Interviewer: What is the target?

Designer: It is a bacterial mRNA interferase, or possibly one domain of it. The site is a patch of strands and neighbouring loops, and the binder is a nanobody. All structures and outcomes here are computed predictions of the interface, not measurements.

Interviewer: The target sequence is: MRYKQYSVVIVNLNPTIGSEIQKTRPYLVISPNEMNYSNVIVAPMTSKKKDYPTRVELKPDSFVVLDQIRTISVQRILKVTDTKLSKKKIDEVKKIIKVMLVD

The starting nanobody is: QVQLQESGGGLVQAGGSLRLSCAASGRTSNSYLIAWFRQTPGKEREFVAAIFLGFGITLYADSVKGRLTISRGNAKNTVSLQMNVLKPDDTAVYYCAAQEEDSDSYFAYWGQGTQVTVSS

Predicted structure:
Amino acid sequence: MRYKQYSVVIVNLNPTIGSEIQKTRPYLVISPNEMNYSNVIVAPMTSKKKDYPTRVELKPDSFVVLDQIRTISVQRILKVTDTKLSKKKIDEVKKIIKVMLVD
Amino acid sequence: QVQLQESGGGLVQAGGSLRLSCAASGRTSNSYLIAWFRQTPGKEREFVAAIFLGFGITLYADSVKGRLTISRGNAKNTVSLQMNVLKPDDTAVYYCAAQEEDSDSYFAYWGQGTQVTVSS
């Protein structure tokens, strides 16, 4: 299965793959669909509100932390959630990534 | 520090239902992953179900899919595990545990457990 850009996925970062629920956290997929074979580029999500310019509120009490992007193996993805970002929120995420990493 | 207290365990006939509750006190927030584990004598603890309090996202072990439902409880800082169509194999001590949602977190806080016994 190829993971879609801007999907919210549950990722396990336990050093030993396949055993436990420990170190499990939701992430937003940032990398385009065409790259998402073996690895994905993701940003973590948090329920903690902070007034940082690199945090985007995707829905109430749900923020993506865009300054903490990382690459992970698709083998670490436990679940693709039902969360869908609106076009408006996708555009906000794109704008901040562009300002932070490109401009 | 967070303290966790399970409740709702007991004896029930096969096919019956129970609702377990996990209450958190102390330093609480919506930034926890709350999970239920269970343990039968002579076996290792088994993951059952989890919920991210802030996100509402749920995860389930394959062995309980379709029969158990984890949700936020009615009271603030509580989590419920609705257990339906119970089988004798569901007999275990059920523990709730909490992990902070940040990366590199682990389940640092554990309740004392509540016994669930399913008779034939």

Numbering each chain sequentially, with no antibody scheme, how do they meet?

Designer: The binder's CDR2 residues F52, F55, I57 and L59 cover a largely nonpolar patch around target I10, P26 and M45. In CDR3, E101 hydrogen-bonds to target T46 and S47, and D102 pairs with target K48. CDR1 also reaches S47 and K48, while framework F37 and F47 rest against target I21.

Interviewer: What does F55L/Q99R do to the binder?

Designer: It is predicted to stabilize the complex. L55 keeps the phenylalanine's contacts with target P26, M45, T46, S47 and S62. In CDR3, Q99 only grazed the target, whereas the long arginine donates hydrogen bonds to the backbone of target I21, Q22 and T24. That may outweigh some packing lost by binder F52 and I57, though neither substitution is isolated. This becomes the parent sequence.

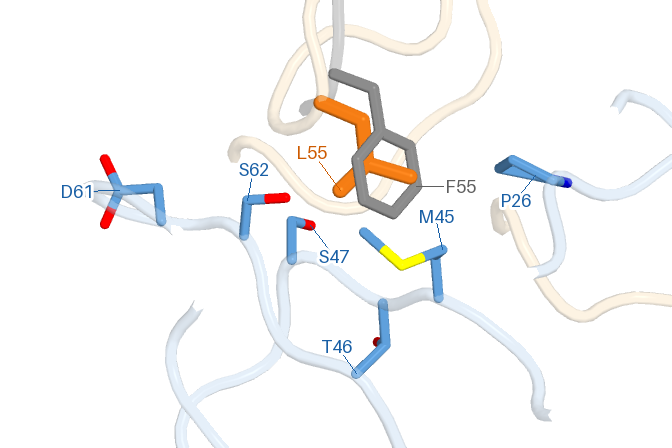
F55L beside target P26, M45 and S62, with the old side chain gray, the new one orange and target residues blue. Here and below, any dashes link polar atoms that lie close in one sampled model; the text follows the consensus of the predictions, so the two can differ.

Interviewer: And N30Q/G54L/I57M/S105Q?

Designer: Predicted binding is greatly reduced, and no reliable pose emerges. The parent's N30 bonds through its backbone to target S47, I57 lies against target I10 and P26, and G54 and S105 sit at the fringe. Leucine may crowd the space beside glycine 54, but that is conjecture.

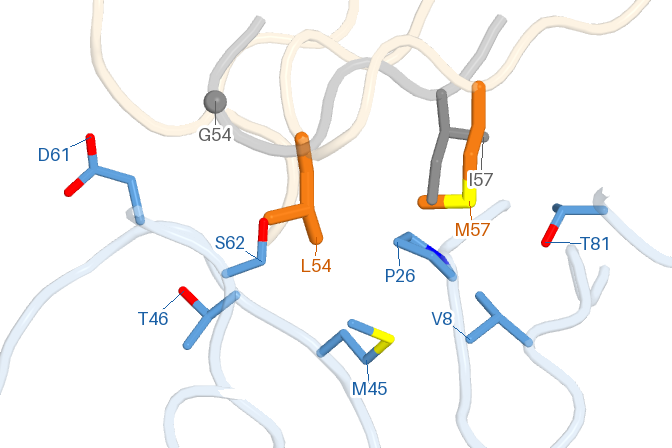
I57M and G54L near target V8, P26 and D61.

Interviewer: What about S31V/L55F?

Designer: This design is predicted to bind much more weakly. V31 gives up serine's contact with target K48. F55 retains most of its packing and gains a backbone bond to target K59, but leaves S47. Binder N30 loses its bond to S47, and E100 its salt bridge to K48. Despite new contacts from binder Y32, I infer that loosening this target loop is costly.

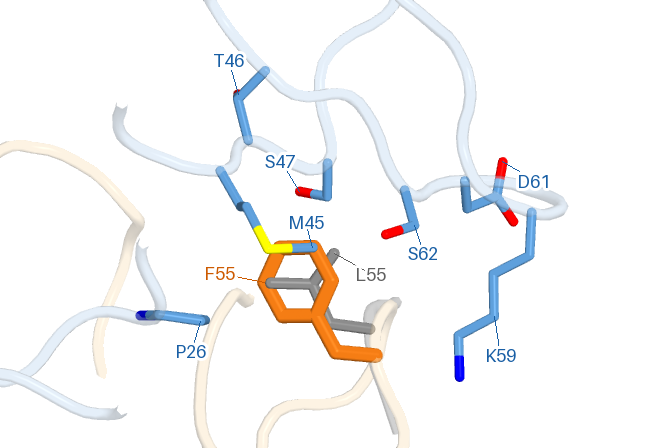
L55F among target P26, M45, S47 and K59.

Interviewer: How does F52Q/E101V/D104L fare?

Designer: It is predicted to destabilize the complex severely, leaving the placement uncertain. Glutamine removes the ring that lay against target R25 and P26, and valine cannot reproduce glutamate's side-chain bonds to target T46 and S47. Either loss could matter; D104 only skimmed target K23.

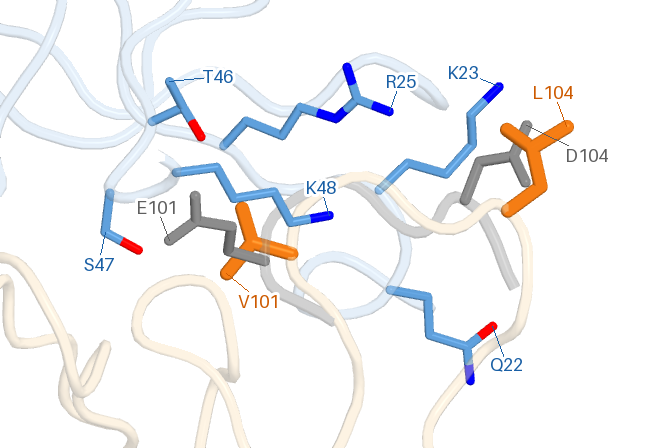
E101V and D104L laid onto the parent's pose, near target K23, T46 and S47.

Interviewer: Suppose the charges move, with R99E/D102H/S103D?

Designer: Predicted binding falls sharply, with no dependable pose. Glutamate cannot donate arginine's hydrogen bonds to the target backbone, and histidine lacks the negative charge that paired D102 with target K48. S103 had little contact to lose.

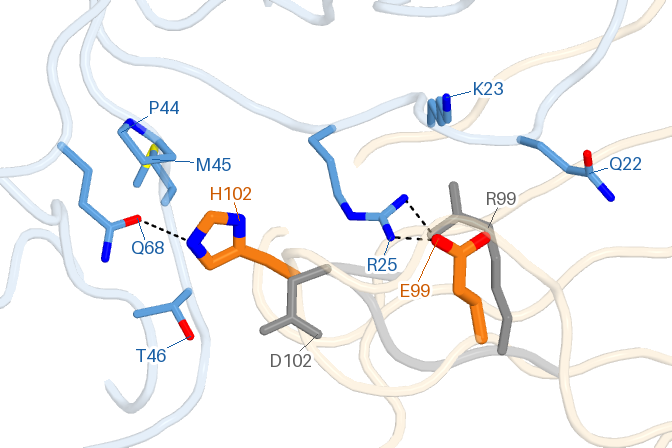
R99E and D102H near target Q22, R25 and T46.

Interviewer: What comes of L55E/I57H/R99Y/Y106N?

Designer: Much weaker binding is predicted, and the binder finds no convincing position. Polar groups replace the hydrocarbon side chains covering target P26, where burying them would probably be expensive. The arginine's bonding group also goes, as does the Y106 ring beside target Q22.

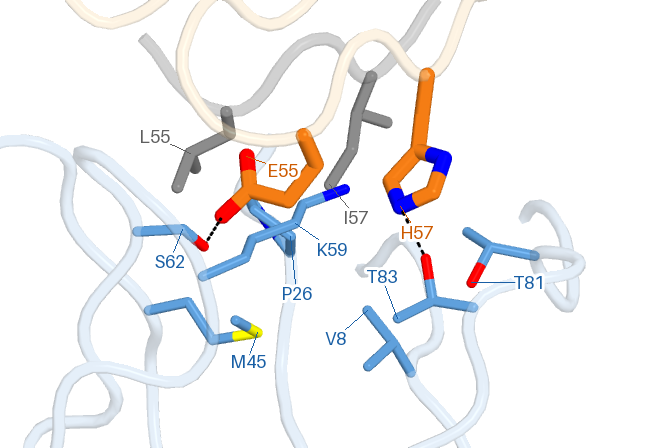
L55E and I57H near target V8, P26 and M45.

Interviewer: And S31N/R99S/Y106F?

Designer: The complex is predicted to be strongly destabilized, with no trustworthy pose. Serine is probably too short to reach the backbone that R99 held. The other substitutions alter side chains touching target K48 and Q22, so the cause stays open.

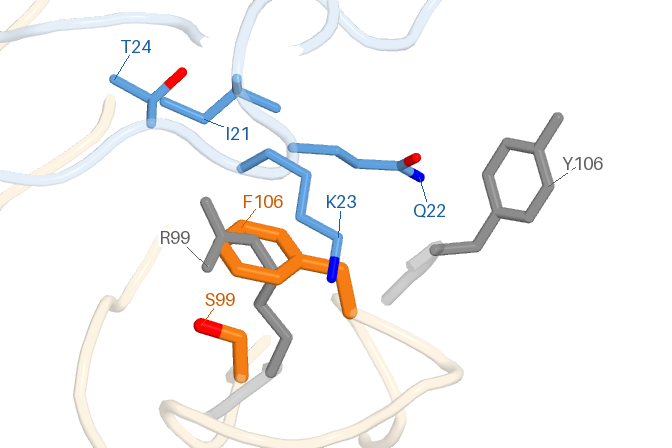
Y106F and R99S near target I21, Q22 and T24.

Interviewer: What happens with L55S/T58E?

Designer: Predicted binding is far poorer, and the docking is unresolved. Serine offers little to fill leucine's place against target P26 and M45. T58 bonds to target K79 through its backbone, which glutamate could in principle preserve, so I suspect the lost packing more.

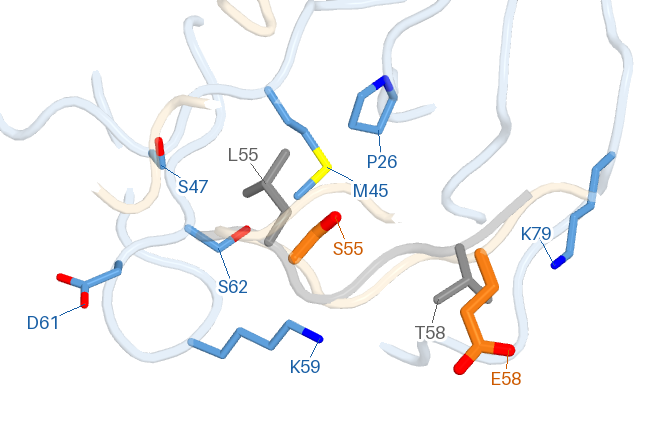
L55S and T58E near target P26, M45 and K79.

Interviewer: How about G54S/E101G/D104E/Y106F?

Designer: It is predicted to bind far more weakly, without a settled pose. Three substitutions are chemically modest, but glycine removes the whole E101 side chain from target T46 and S47 and makes CDR3 more flexible. That is a plausible cause, though not an isolated one.

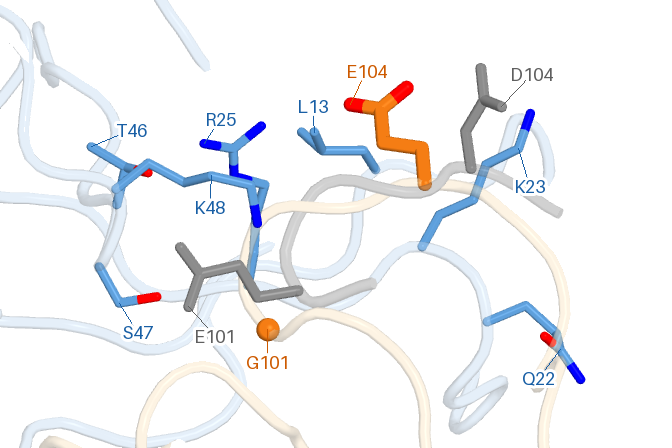
E101G and D104E near target K23, T46 and S47.

Interviewer: What does L55F/L59T/S103N/Y106L give?

Designer: A large drop in predicted binding. F55 touches the same target residues as leucine, and binder F52 and I57 regain some packing. However, the smaller T59 loses target I10 and K79, L106 hardly reaches Q22, and N103 has no stable partner. Thinner packing at those edges may explain it.

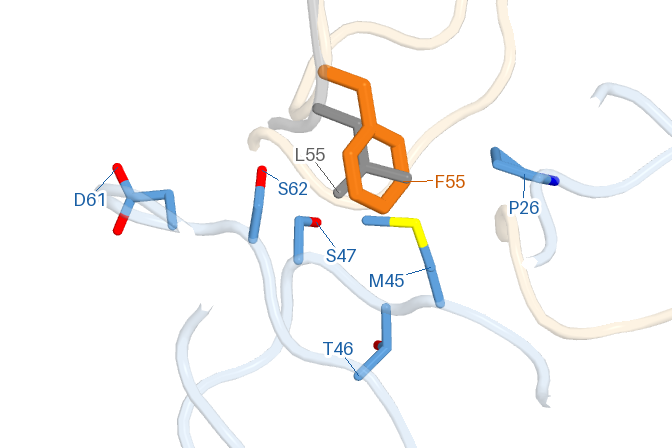
L55F against target P26, M45, T46 and S62.

Interviewer: And S31G/E100D/A108Y?

Designer: Predicted binding is improved. G31 only brushes the target, the shorter D100 keeps the salt bridge to target K48, and Y108 makes no lasting contact. The visible gain is at unchanged binder D102, which adds a salt bridge to target R25, a hydrogen bond to T46 and packing against K48. Perhaps the smaller side chains let CDR3 settle closer. All three substitutions enter the parent sequence.

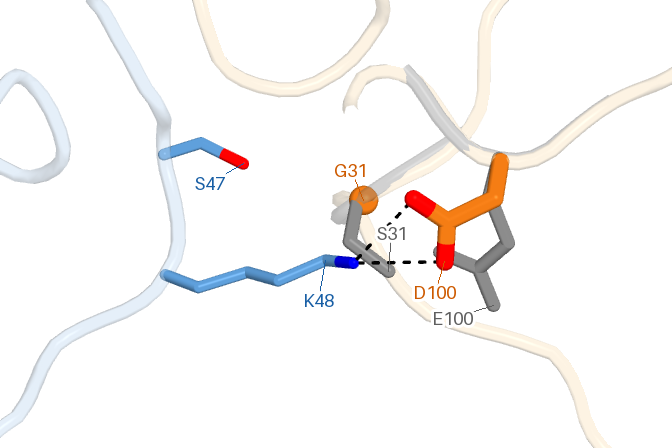
S31G and E100D beside target S47 and K48.

Interviewer: From there, what about N30Q/G31T/E101Y/D102W?

Designer: This is predicted to destabilize the complex greatly, and no pose is credible. Bulky aromatics replace the acids that engaged target R25, T46, S47 and K48, probably sacrificing both charge pairing and fit. The two CDR1 positions had only light contact.

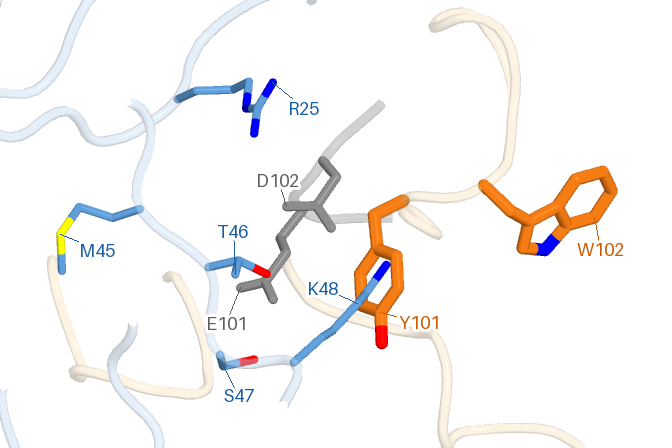
E101Y and D102W laid onto the parent's pose, near target R25, T46 and K48.

Interviewer: How does D100N/D104F/S105Y compare?

Designer: It is predicted to bind much less tightly, with its position undetermined. Asparagine resembles aspartate in shape but cannot form the salt bridge to target K48. Rings also replace small polar residues near target K23 and Q22, so lost charge and added bulk are confounded.

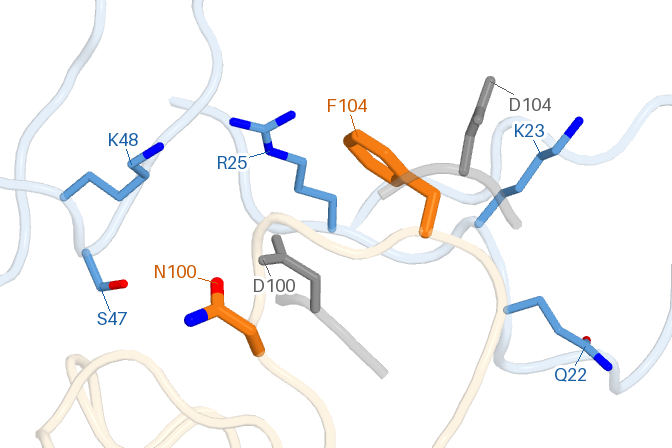
D104F and D100N near target Q22, K23 and K48.

Interviewer: What is the effect of N30H/D104W?

Designer: Predicted binding is reduced. H30 gains packing against target S47 and D61 and a backbone bond to S47, while W104 lies on target R25 instead of K23. The contacts do not explain the decline, though removing an acid near basic residues could contribute.

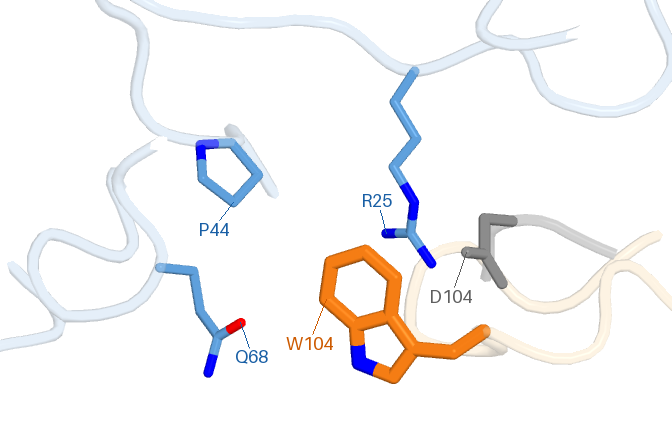
D104W near target R25, P44 and Q68, with the old binder laid onto the new pose.

Interviewer: And G54T/E101Y/D104W?

Designer: Here the predicted weakening is large. T54 meets target S47 and D61, and W104 meets R25 and P44. But Y101 trades the hydrogen bonds to target T46 and S47 for contact with P26, and binder L55 slips off T46, S47 and S62. Added packing apparently fails to replace those interactions.

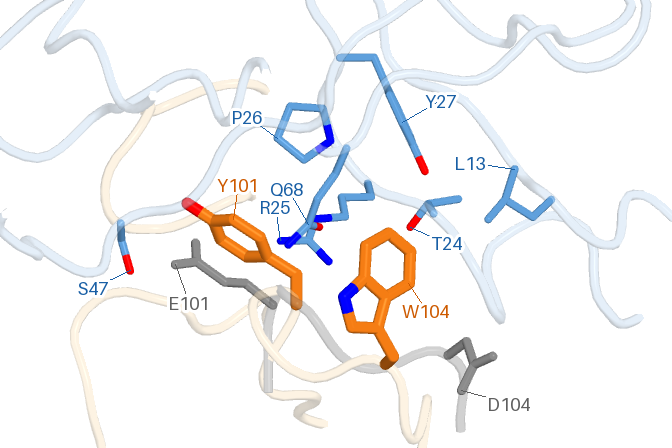
E101Y and D104W near target R25, P26 and S47.

Interviewer: What about G31L/R99N/D100T?

Designer: The complex is predicted to be far less stable, and its geometry is unclear. Asparagine has less reach than arginine toward the target backbone, threonine cannot pair by charge with target K48, and leucine adds bulk beside that lysine. Any of these might contribute.

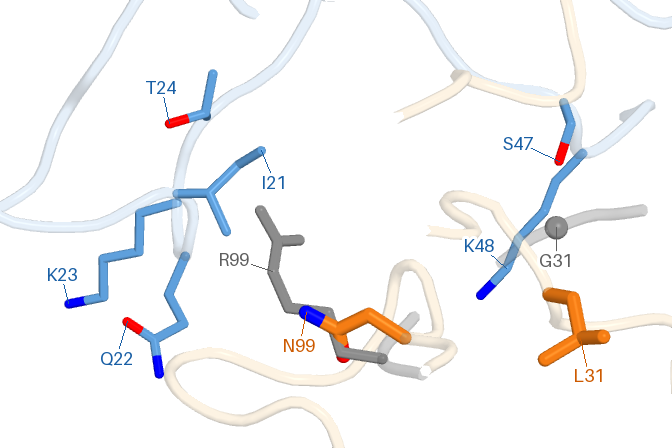
R99N and G31L near target Q22, T24 and K48.

Interviewer: How does N30D/G56K/S103D/F107H do?

Designer: It is predicted to bind more tightly and becomes the parent sequence. D30 makes a backbone bond to target S47, which N30 was only grazing. K56, D103 and H107 have no persistent contacts, so F107's packing against target I21 is lost, but binder Y108 now bonds to the backbone of target Q22. The gain may come from loop positioning.

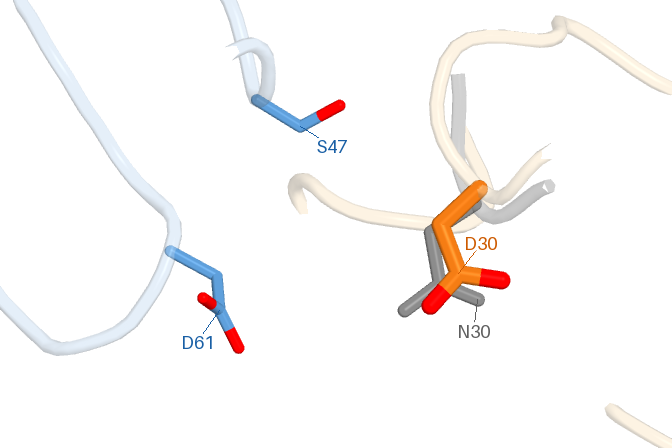
N30D beside target S47 and D61.

Interviewer: And F52Y/G54S/R99Q/Y106P?

Designer: Predicted binding is heavily reduced, and the pose shifts. Y52 adds hydrogen bonds to target T24 and R25, and S54 to D61. Yet Q99 loses the bond to the target T24 backbone, and P106 exchanges packing on K23 and R25 for a backbone bond to K23. Binder L55 leaves T46 and S47, and I57 leaves P26. The new bonds seem not to repay the disturbed packing.

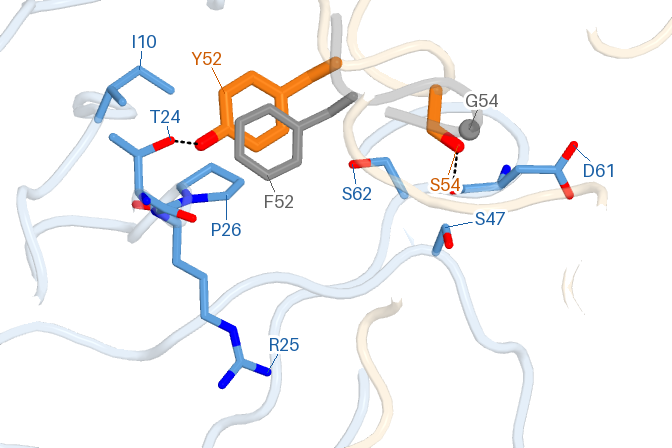
F52Y and G54S near target T24, R25 and D61.

Interviewer: What happens with D30S/G31I/L55F/Y106P?

Designer: Far weaker binding is predicted, with no clear placement. Isoleucine may crowd target S47 and K48, and proline removes the ring lying on target K23 and R25. Both S30 and F55 could in principle keep their predecessors' contacts, but none of the four is isolated.

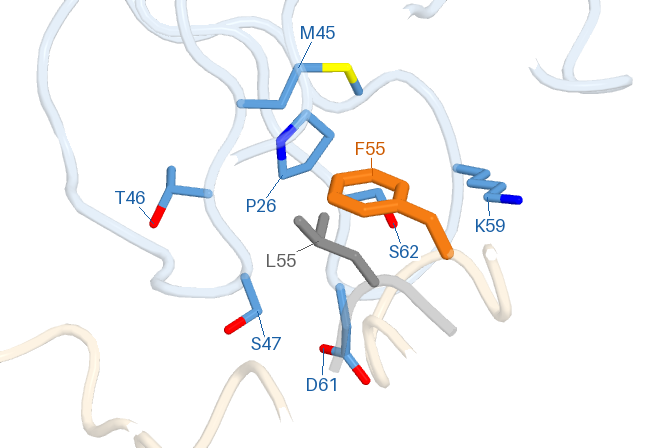
L55F near target P26, M45 and S62.

Interviewer: Which design comes out best overall?

Designer: The one combining F55L/Q99R, S31G/E100D/A108Y and N30D/G56K/S103D/F107H. It is predicted to bind much more tightly than the start, with moderate confidence in its interface.

Its sequence is: QVQLQESGGGLVQAGGSLRLSCAASGRTSDGYLIAWFRQTPGKEREFVAAIFLGLKITLYADSVKGRLTISRGNAKNTVSLQMNVLKPDDTAVYYCAARDEDDDSYHYYWGQGTQVTVSS

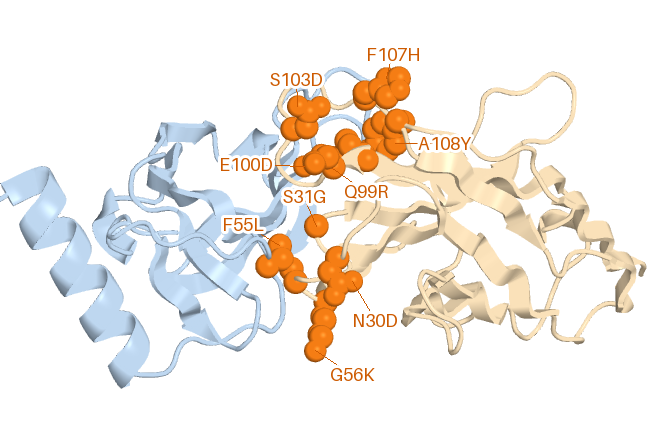
The final complex, with the target pale blue, the binder pale orange and side chains that differ from the start as orange spheres.

Interviewer: So what does this target want from a binder?

Designer: The predictions favor nonpolar CDR2 side chains, F52, L55, I57 and L59, across target P26, M45, I10 and the stem of K79. In CDR3 they favor a long hydrogen-bond donor, R99, reaching the target backbone at T24, and the acidic run D100, E101 and D102 facing target R25, T46, S47 and K48. Tyrosines at binder 106 and 108 cover target Q22, K23 and R25, while the backbones of binder 30 and 58 bond to S47 and K79.

They disfavor polar residues at binder 55 and 57, replacing R99 or the acidic run's charges, and added bulk at 31, 54 or 104. Because substitutions come in groups, these are patterns rather than single-residue effects. Extra contacts are not expected to help when they displace that central packing and polar network.